# Fitting an antibody Fv to a DUF4031 domain

The site on this target, a DUF4031 domain-containing protein from Actinomycetes, posed a problem of mixed chemistry. Its helices and loops set nonpolar side chains beside arginines, acids and exposed backbone. An antibody had to cover the greasy parts while leaving the polar groups with either a partner or access to water.

Target: MTVYVDNARIPARVGRHATTWSHLFADTQDELHAFAARLGLRRSWFQDPVKIGKPFKARPGSRAAENWHYDVTESKRAQAVRLGAVEVSWRDAVAIINARYQAGQGAESEMEKQA

Starting Fv: VH: DVQLQESGPSLVKPSQTLSLTCSVTGDSINNYAWSWIRKFPGNRLEYMGYVDFYGSTYYNPSLKSRISITRDTSKNQYYLDLNSVTTEDTATYYCANINLNYWGQGTLVTVSA VL: DIVLTQSPATLSVTPGNSVSLSCRASQSIYSLLHWYQQKSHESPRLLIKYASELVSGIPSRFSGSGSGTDFTLSINSVETEDFGMYFCQQRLRPLSTFGGGTKLEIK

Modelled complex:
């Protein structure tokens, strides 16, 4: 059971300081929530694609619905790595989530329709 | 920066418990997860297990009934206990952070009658 | 349980020649493989992370390639300081595993 942090580093502002967002995710939501609590992240910061649309919510059971995560600043990313989160490239993150999705269902056609 | 130093006996008799200490300086052990690794005389490395910052432990299945990793945050130390040792446990033992970018210098432990 | 198999167990090489070391994983580990060097009487040193990313301060004659299950460490024009043990390590699981190692020795 593994928690991952990617290297997206999407530019952002937190207060008056420039920072970046990377994505914290895991093999299961339960493990992700437990690890996020250890980092001091609030549960309300969880990004659930079926509940939060920008611009549209993901359909339950779709590949896009598997993109649940927490956003982490560079400081929280570094803390996550020290605590045992596995650093992954963006490509490996996609591959890991794809593999998890496919193991839950034979859903390669759903991913292609959403592309 | 973060520095690690192993300490403990260099000779242990078969059937006894091998006990080692890793002393950490330069940062709090609460900020990391910590590992024990050993190198056998034939140069094979074995990852023994780790302890996370909440004190939860994760062990190599081959050692699971014999290994204990604990920590003492007030001393900034963590520990290895390996029970019921045999001569096959003769190795150089290393402490390291979970990312394996900080290592101790290693300590040779010989298991001999 | 992720098993890493390194081959060959020993490589004898004349300095100046190039070598390749193999590591094979029992299941896909994506690109989550690190390579370490360990010289006599030293702790392991990280050379390559994430299959192909050269660590700062490591000579450019070292390179890594591969993904999934098959990985290679290459050393162009081996120097006398390069002799020692080489290990691969998977990082997909925090309870990590090492390969059995390849000994690089002078021919």
């Amino acid at each position: 059971m593994t928690v991952y942090v990617d290297n997206a580093r999407i530019p952002a502002r937190v207060g008056r300081h420039a920072t970046t967002w990377s994505h914290l995710f895991a093999d299961t939501q339960d493990e992700l929530h437990a690890f996020a609590a250890r980092l001091g992240l609030r549960r309300s910061w969880f990004q659930d694609p079926v509940k939060i649309g920008k611009p549209f919510k993901a359909r339950p059971g779709s590949r896009a619905a598997e993109n649940w995560h927490y956003d982490v600043t560079e400081s929280k990313r570094a803390q996550a790595v020290r605590l045992g989160a596995v650093e992954v490239s963006w490509r490996d993150a996609v591959a890991i989530i794809n593999a998890r999705y496919q193991a839950g269902q034979g859903a390669e056609s759903e991913m292609e329709k959403q592309a | 920066d973060v520095q690690l130093q192993e300490s403990g006996p260099s000779l242990v008799k078969p059937s006894q418990t091998l006990s080692l200490t890793c002393s950490v300086t330069g940062d709090s052990i609460n900020n990391y997860a910590w590992s024990w690794i050993r190198k056998f005389p034939g140069n094979r490395l074995e990852y023994m297990g780790y302890v996370d910052f909440y004190g939860s432990t994760y062990y190599n299945p081959s050692l699971k009934s014999r290994i204990s990793i604990t920590r003492d945050t007030s001393k900034n130390q963590y520990y290895l206990d390996l029970n019921s040792v045999t001569t096959e446990d003769t190795a150089t033992y290393y402490c390291a952070n979970i990312n394996l970018n900080y290592w101790g210098q290693g300590t040779l432990v010989t298991v001999s009658a | 349980d992720i098993v890493l198999t390194q081959s060959p167990a020993t490589l004898s090489v004349t300095p100046g020649n190039s070598v390749s070391l193999s590591c094979r994983a029992s299941q896909s580990i994506y690109s989550l493989l690190h390579w370490y060097q360990q010289k006599s009487h030293e702790s392991p040193r990280l050379l390559i992370k994430y299959a192909s990313e050269l660590v700062s301060g490591i000579p450019s004659r070292f390179s890594g390639s591969g993904s999934g299950t098959d990985f290679t460490l290459s050393i162009n024009s081996v120097e006398t300081e390069d002799f020692g043990m080489y290990f691969c390590q998977q990082r997909l699981r925090p309870l990590s595993t090492f390969g059995g190692g390849t000994k690089l020795e002078i021919k």

Numbering runs sequentially along each chain, with no antibody scheme. Residues marked heavy or light belong to the Fv. All structures and binding effects here, however believable, were computed and not measured. Each mutant was built on, and compared with, the template, meaning the leading design at that point.

## 1. Light 30

The first swap was Y to E at light position 30, in CDR-L1, where the ring lay against target D92, A95 and I96. In the predictions, it appeared to impair binding severely, and no reliable pose emerged. Glutamate probably covered this helical patch poorly while bringing negative charge toward the target's aspartate.

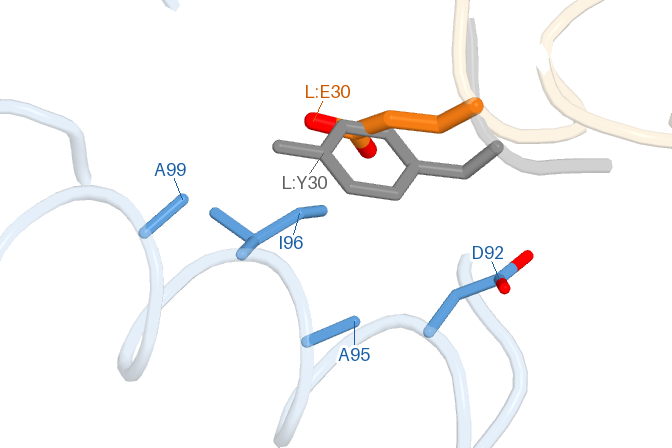
Y to E at light 30, overlaid on the template's pose near target D92, A95, I96 and A99, with the old side chain gray, the new one orange and target residues blue. Here and below, any dashes link polar atoms that lie close in one sampled model; the text counts only contacts that most of the models share.

## 2. Light 92

This mutant changed L to K at light position 92, in CDR-L3, whose backbone hydrogen-bonded to target T2. Relative to the template, the swap weakened the predicted association. The backbone bond survived, but neighboring light R93 lost its hydrogen bond to target Y4. A second positive charge beside that arginine may have unsettled the loop.

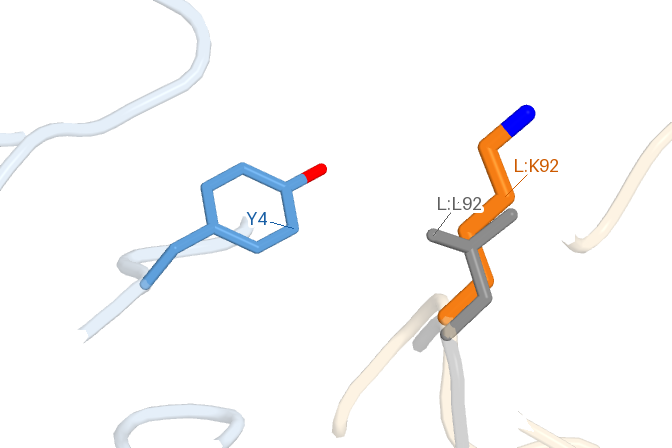
L to K at light 92, with target Y4.

## 3. Heavy 33 and light 32

Two swaps came together: A to Q at heavy position 33 and L to N at light position 32. The alanine, in CDR-H1, shared a backbone-to-backbone hydrogen bond with target R82, and the leucine rested on target V86 and V88. The mutant's computed affinity came out far behind the template's, with no dependable pose. Glutamine may have crowded a close backbone approach, or asparagine may have suited the valines poorly.

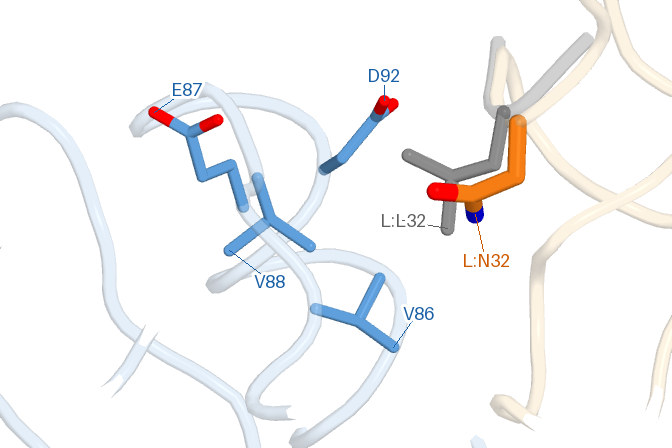
L to N at light 32, overlaid on the template's pose near target V86, E87, V88 and D92.

## 4. Light 30 and 31

Here Y to F at light position 30 accompanied S to Y at light position 31. The tyrosine covered target D92, A95 and I96, and the serine made a backbone hydrogen bond to that same aspartate. Predicted affinity after these swaps was greatly reduced, and the Fv could not be placed with confidence. Phenylalanine removed only a hydroxyl, so the added bulk at light 31 was a natural suspect, but neither swap was tested alone.

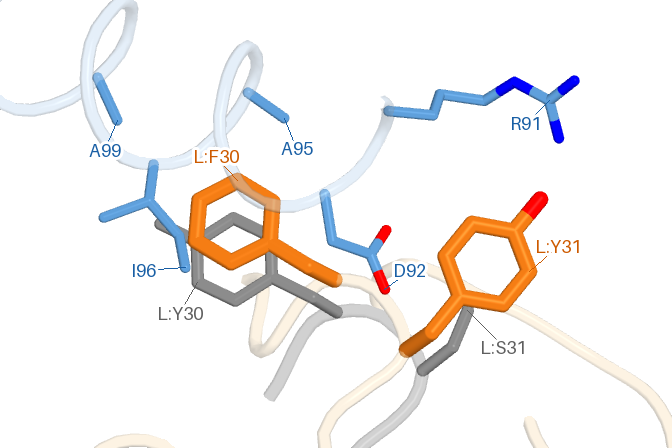
Y to F at light 30 and S to Y at light 31, with target R91, D92, A95, I96 and A99.

## 5. Heavy 31

The swap was N to G at heavy position 31, a CDR-H1 residue that only grazed target R82 and L83. It appeared to impair modelled binding. Glycine grazed the same residues, so the contacts offered no explanation. Its greater backbone freedom may have loosened the loop.

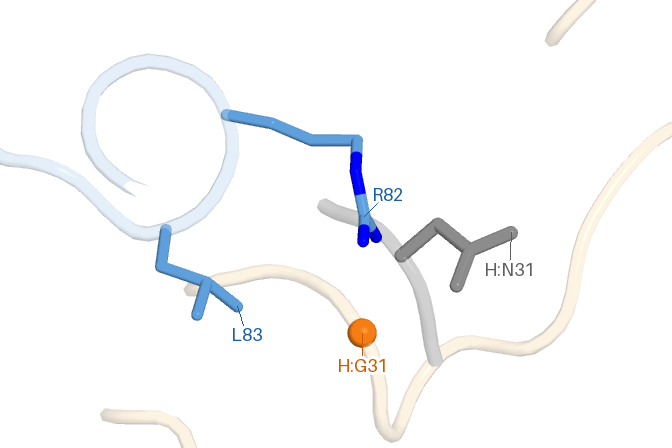
N to G at heavy 31, with target R82 and L83.

## 6. Heavy 56 and light 91

This mutant paired S to K at heavy position 56 with R to W at light position 91. The serine, in CDR-H2, had no lasting contact with the target, while the arginine, in CDR-L3, brushed target G84, A85 and V86. Relative to the template, the pair sharply weakened the predicted association and left the pose uncertain. A rigid indole may not have fitted against the target's loop, though the lysine could also have contributed.

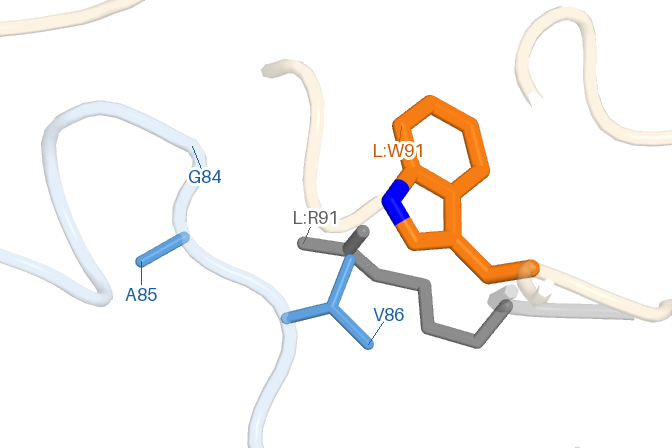
R to W at light 91, with target G84, A85 and V86.

## 7. Light 93

Next came R to H at light position 93. The arginine hydrogen-bonded to target T2 and Y4 and formed a salt bridge with target D27. This mutant's predicted affinity came out behind the template's. Histidine kept no stable contact, probably because a shorter, mostly neutral side chain lacked arginine's reach and charge.

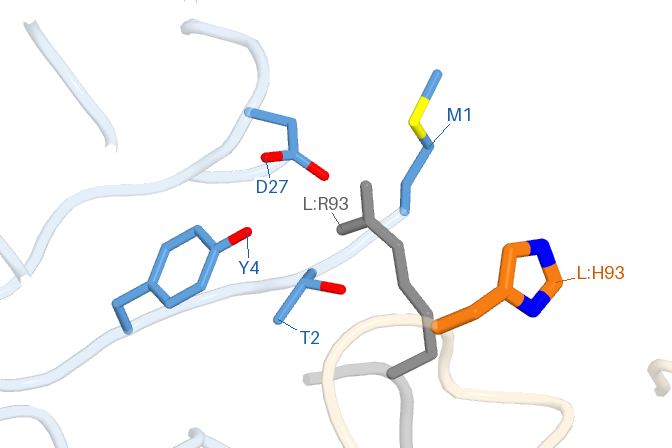
R to H at light 93, with target M1, T2, Y4 and D27.

## 8. Light 32

The swap of L to G at light position 32 removed the side chain resting on target V86 and V88. Computed affinity afterward was reduced. Glycine made only glancing contact with target D92. In CDR-L3, light R91 gained a hydrogen bond to the backbone of target G84, while light R93 and P94 let go of target T2. Uncovering the valines was a likely cost.

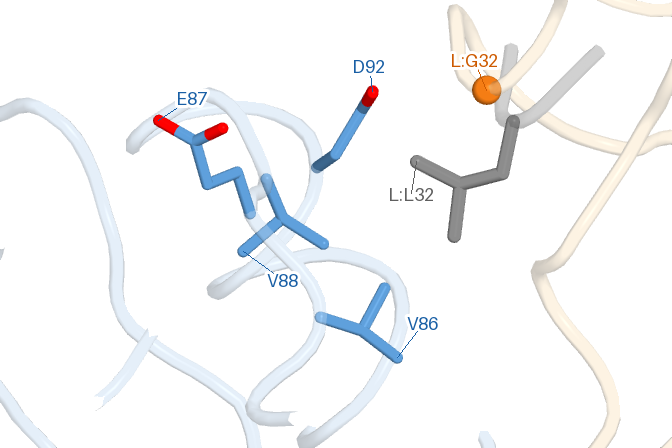
L to G at light 32, with target V86, E87, V88 and D92.

## 9. Heavy 53 and light 32

This mutant combined F to M at heavy position 53 with L to V at light position 32. The phenylalanine, in CDR-H2, leaned on target R38 and L83, and the leucine on target V86 and V88. The pair appeared to improve predicted binding, and both swaps entered the template.

Methionine retained contact with target L83, and valine with target V86. Light R91 again bonded to the target's G84 backbone as light R93 and P94 released target T2. The glycine mutant had shown that same shift, so it could not alone explain the gain. Valine may have made room while preserving some nonpolar cover, but its share could not be separated from methionine's.

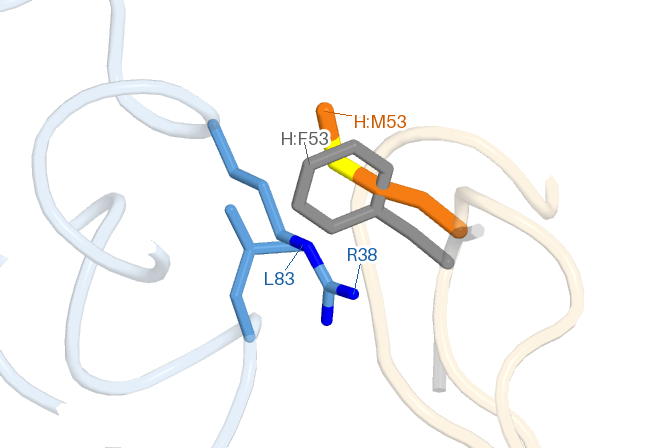
F to M at heavy 53, with target R38 and L83.

## 10. Heavy 53

The next swap was M to N at heavy position 53, where methionine touched target L83. Relative to the template, it strengthened the predicted association and was carried forward. Asparagine still lay against that leucine, and no new bond accounted for the gain. A compact polar group may have suited a spot so near the charge of target R38.

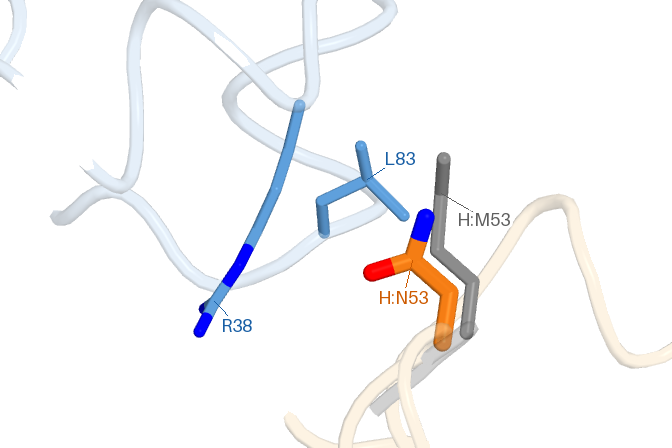
M to N at heavy 53, with target R38 and L83.

## 11. Heavy 31

This mutant changed N to R at heavy position 31, on the fringe of target R82 and L83. Its computed affinity came out about even with the template's, and the swap was not kept. The new arginine sat near the like charge of target R82, a repulsion that water may have screened at the rim of the interface.

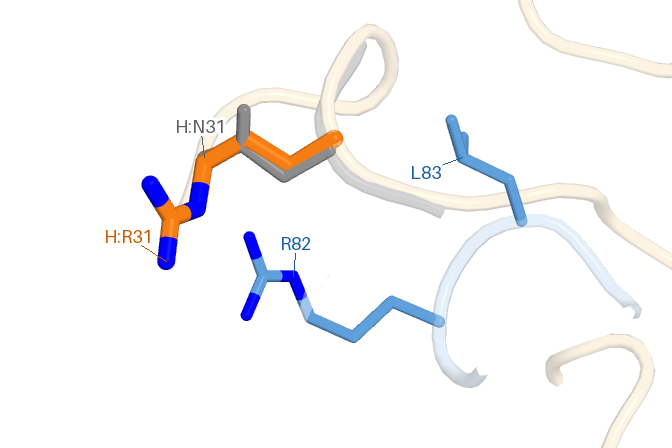
N to R at heavy 31, with target R82 and L83.

## 12. Heavy 98 and light 92

Here I to S at heavy position 98 came with L to I at light position 92. The isoleucine, in CDR-H3, sat against target G84, while the leucine contacted target Y4 and bonded through its backbone to target T2. Predicted affinity after these swaps was reduced. Light I92 preserved both interactions, whereas heavy S98 hardly reached the glycine. Lost packing there was the likelier cause, though it was not isolated.

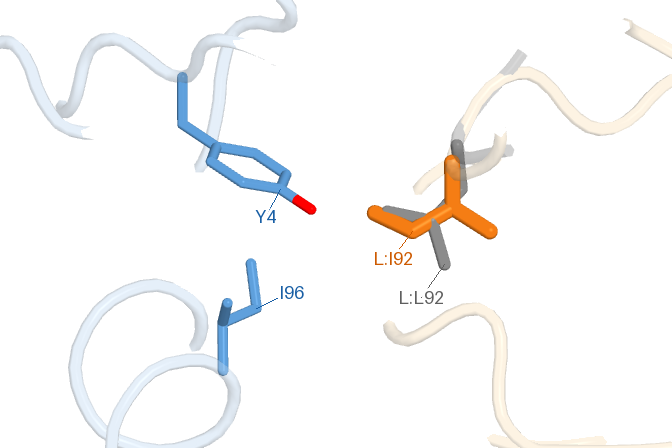
L to I at light 92, with target Y4 and I96.

## 13. Light 50

The swap was Y to H at light position 50, in CDR-L2. The tyrosine lay along target E87 and hydrogen-bonded to its backbone. The change appeared to improve modelled binding and joined the template. Histidine kept the packing but lost the bond, so the contacts did not explain the gain. A smaller ring able to carry some positive charge may have been a better neighbor for glutamate.

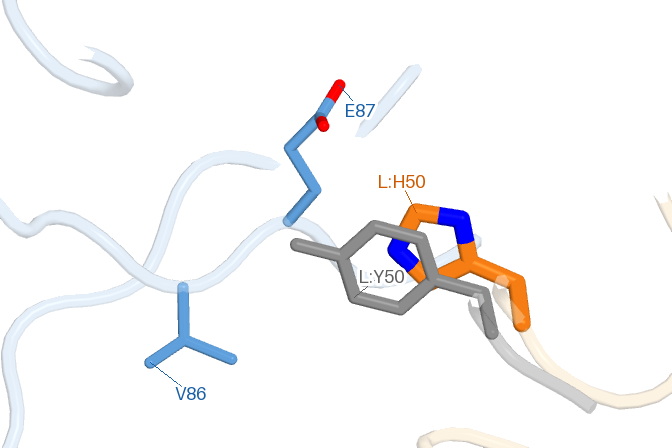
Y to H at light 50, with target V86 and E87.

## 14. Light 32

This mutant changed V to Y at light position 32, where the valine by now only skimmed target V86, E87 and V88. Relative to the template, the swap greatly weakened the predicted association.

The tyrosine itself was well engaged, pressing on target V88 and D92 and hydrogen-bonding to that aspartate and to the backbone of target S89. Light P94 also regained target T2. However, light S31 lost its bond to target D92, light H50 left target E87, and light R91 lost its bond to target G84. The large ring probably made its own contacts by displacing its neighbors.

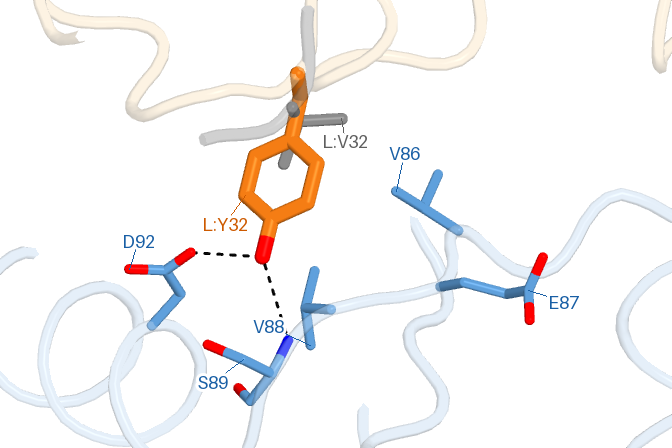
V to Y at light 32, with target V86, E87, V88, S89 and D92.

## 15. Heavy 54 and 98

The swaps were Y to S at heavy position 54 and I to K at heavy position 98, which lay against target R38 and G84, respectively. The mutant's predicted affinity came out behind the template's. Serine still touched target R38, and heavy N53 gained a hydrogen bond to it. Lysine bonded to the target's G84 backbone while light R91 lost its bond there, suggesting competition between the two cations. Removing the aromatic ring may also have been costly.

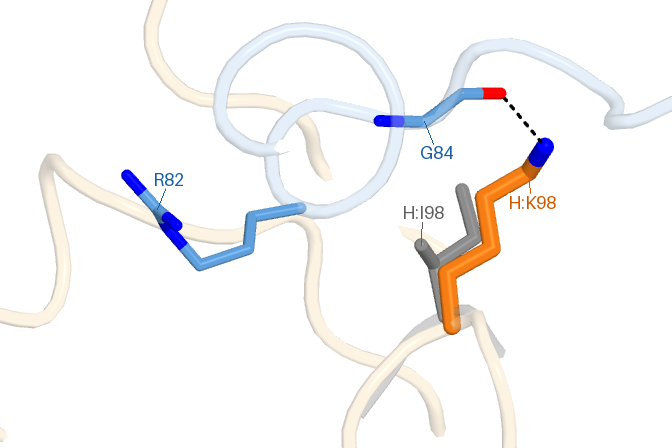
I to K at heavy 98, with target R82 and G84.

## 16. Heavy 53 and light 91

This mutant joined N to T at heavy position 53 with R to H at light position 91. The asparagine touched target L83, and the arginine hydrogen-bonded to the backbone of target G84. Computed affinity after the pair was reduced. Threonine kept its contact, but histidine lost the bond and merely brushed target V86. That pointed to arginine's reach as important, without clearing the threonine.

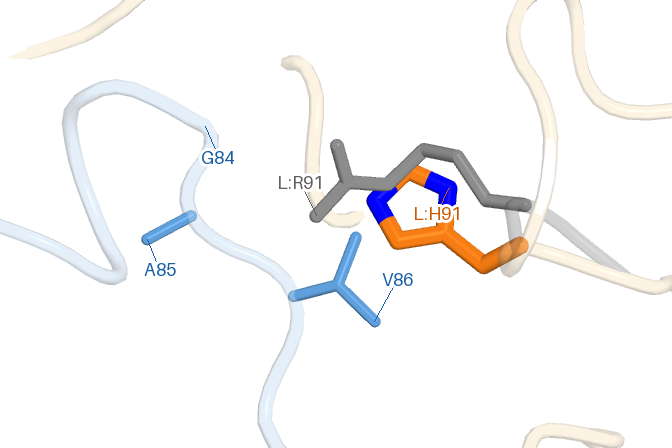
R to H at light 91, with target G84, A85 and V86.

## What this target wants

The best design overall was mutant 13, carrying F to N at heavy 53, L to V at light 32 and Y to H at light 50. Its interface was modelled with confidence, and its predicted binding was far better than that of the starting Fv.

Final Fv: VH: DVQLQESGPSLVKPSQTLSLTCSVTGDSINNYAWSWIRKFPGNRLEYMGYVDNYGSTYYNPSLKSRISITRDTSKNQYYLDLNSVTTEDTATYYCANINLNYWGQGTLVTVSA VL: DIVLTQSPATLSVTPGNSVSLSCRASQSIYSVLHWYQQKSHESPRLLIKHASELVSGIPSRFSGSGSGTDFTLSINSVETEDFGMYFCQQRLRPLSTFGGGTKLEIK

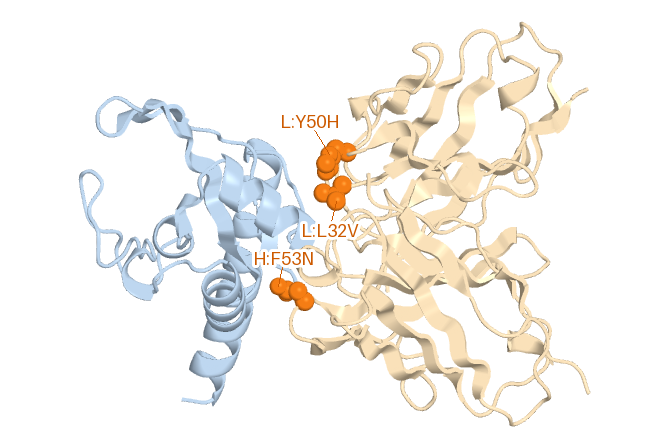
The whole final complex, with the target pale blue, the Fv pale orange and side chains that differ from the start as orange spheres.

On the heavy chain, Y32, A33 and N99 held target R82 and V81, largely through backbone hydrogen bonds. Heavy D52 formed a salt bridge with target R38, and heavy Y54 lay against it. The predictions favored compact, polar asparagine at heavy 53 beside target L83 and, less certainly, nonpolar isoleucine at heavy 98 over target G84.

On the light chain, they favored an aromatic residue at 30 over the target's D92, A95 and I96 helix, a small neighbor at 31, a modest aliphatic side chain at 32, and histidine at 50 beside target E87. In CDR-L3, they favored long hydrogen-bond donors, with light R91 reaching the target's G84 backbone and light R93 reaching target Y4. Between them sat nonpolar light L92, its backbone bonded to target T2, while light P94 rested on target M1.

The predictions disfavored an acid at light 30, lysine at light 92, glycine at heavy 31, and either glycine or tyrosine at light 32. Above all, they favored side chains that left their neighbors' contacts intact over bulky ones that added hydrogen bonds at those neighbors' expense.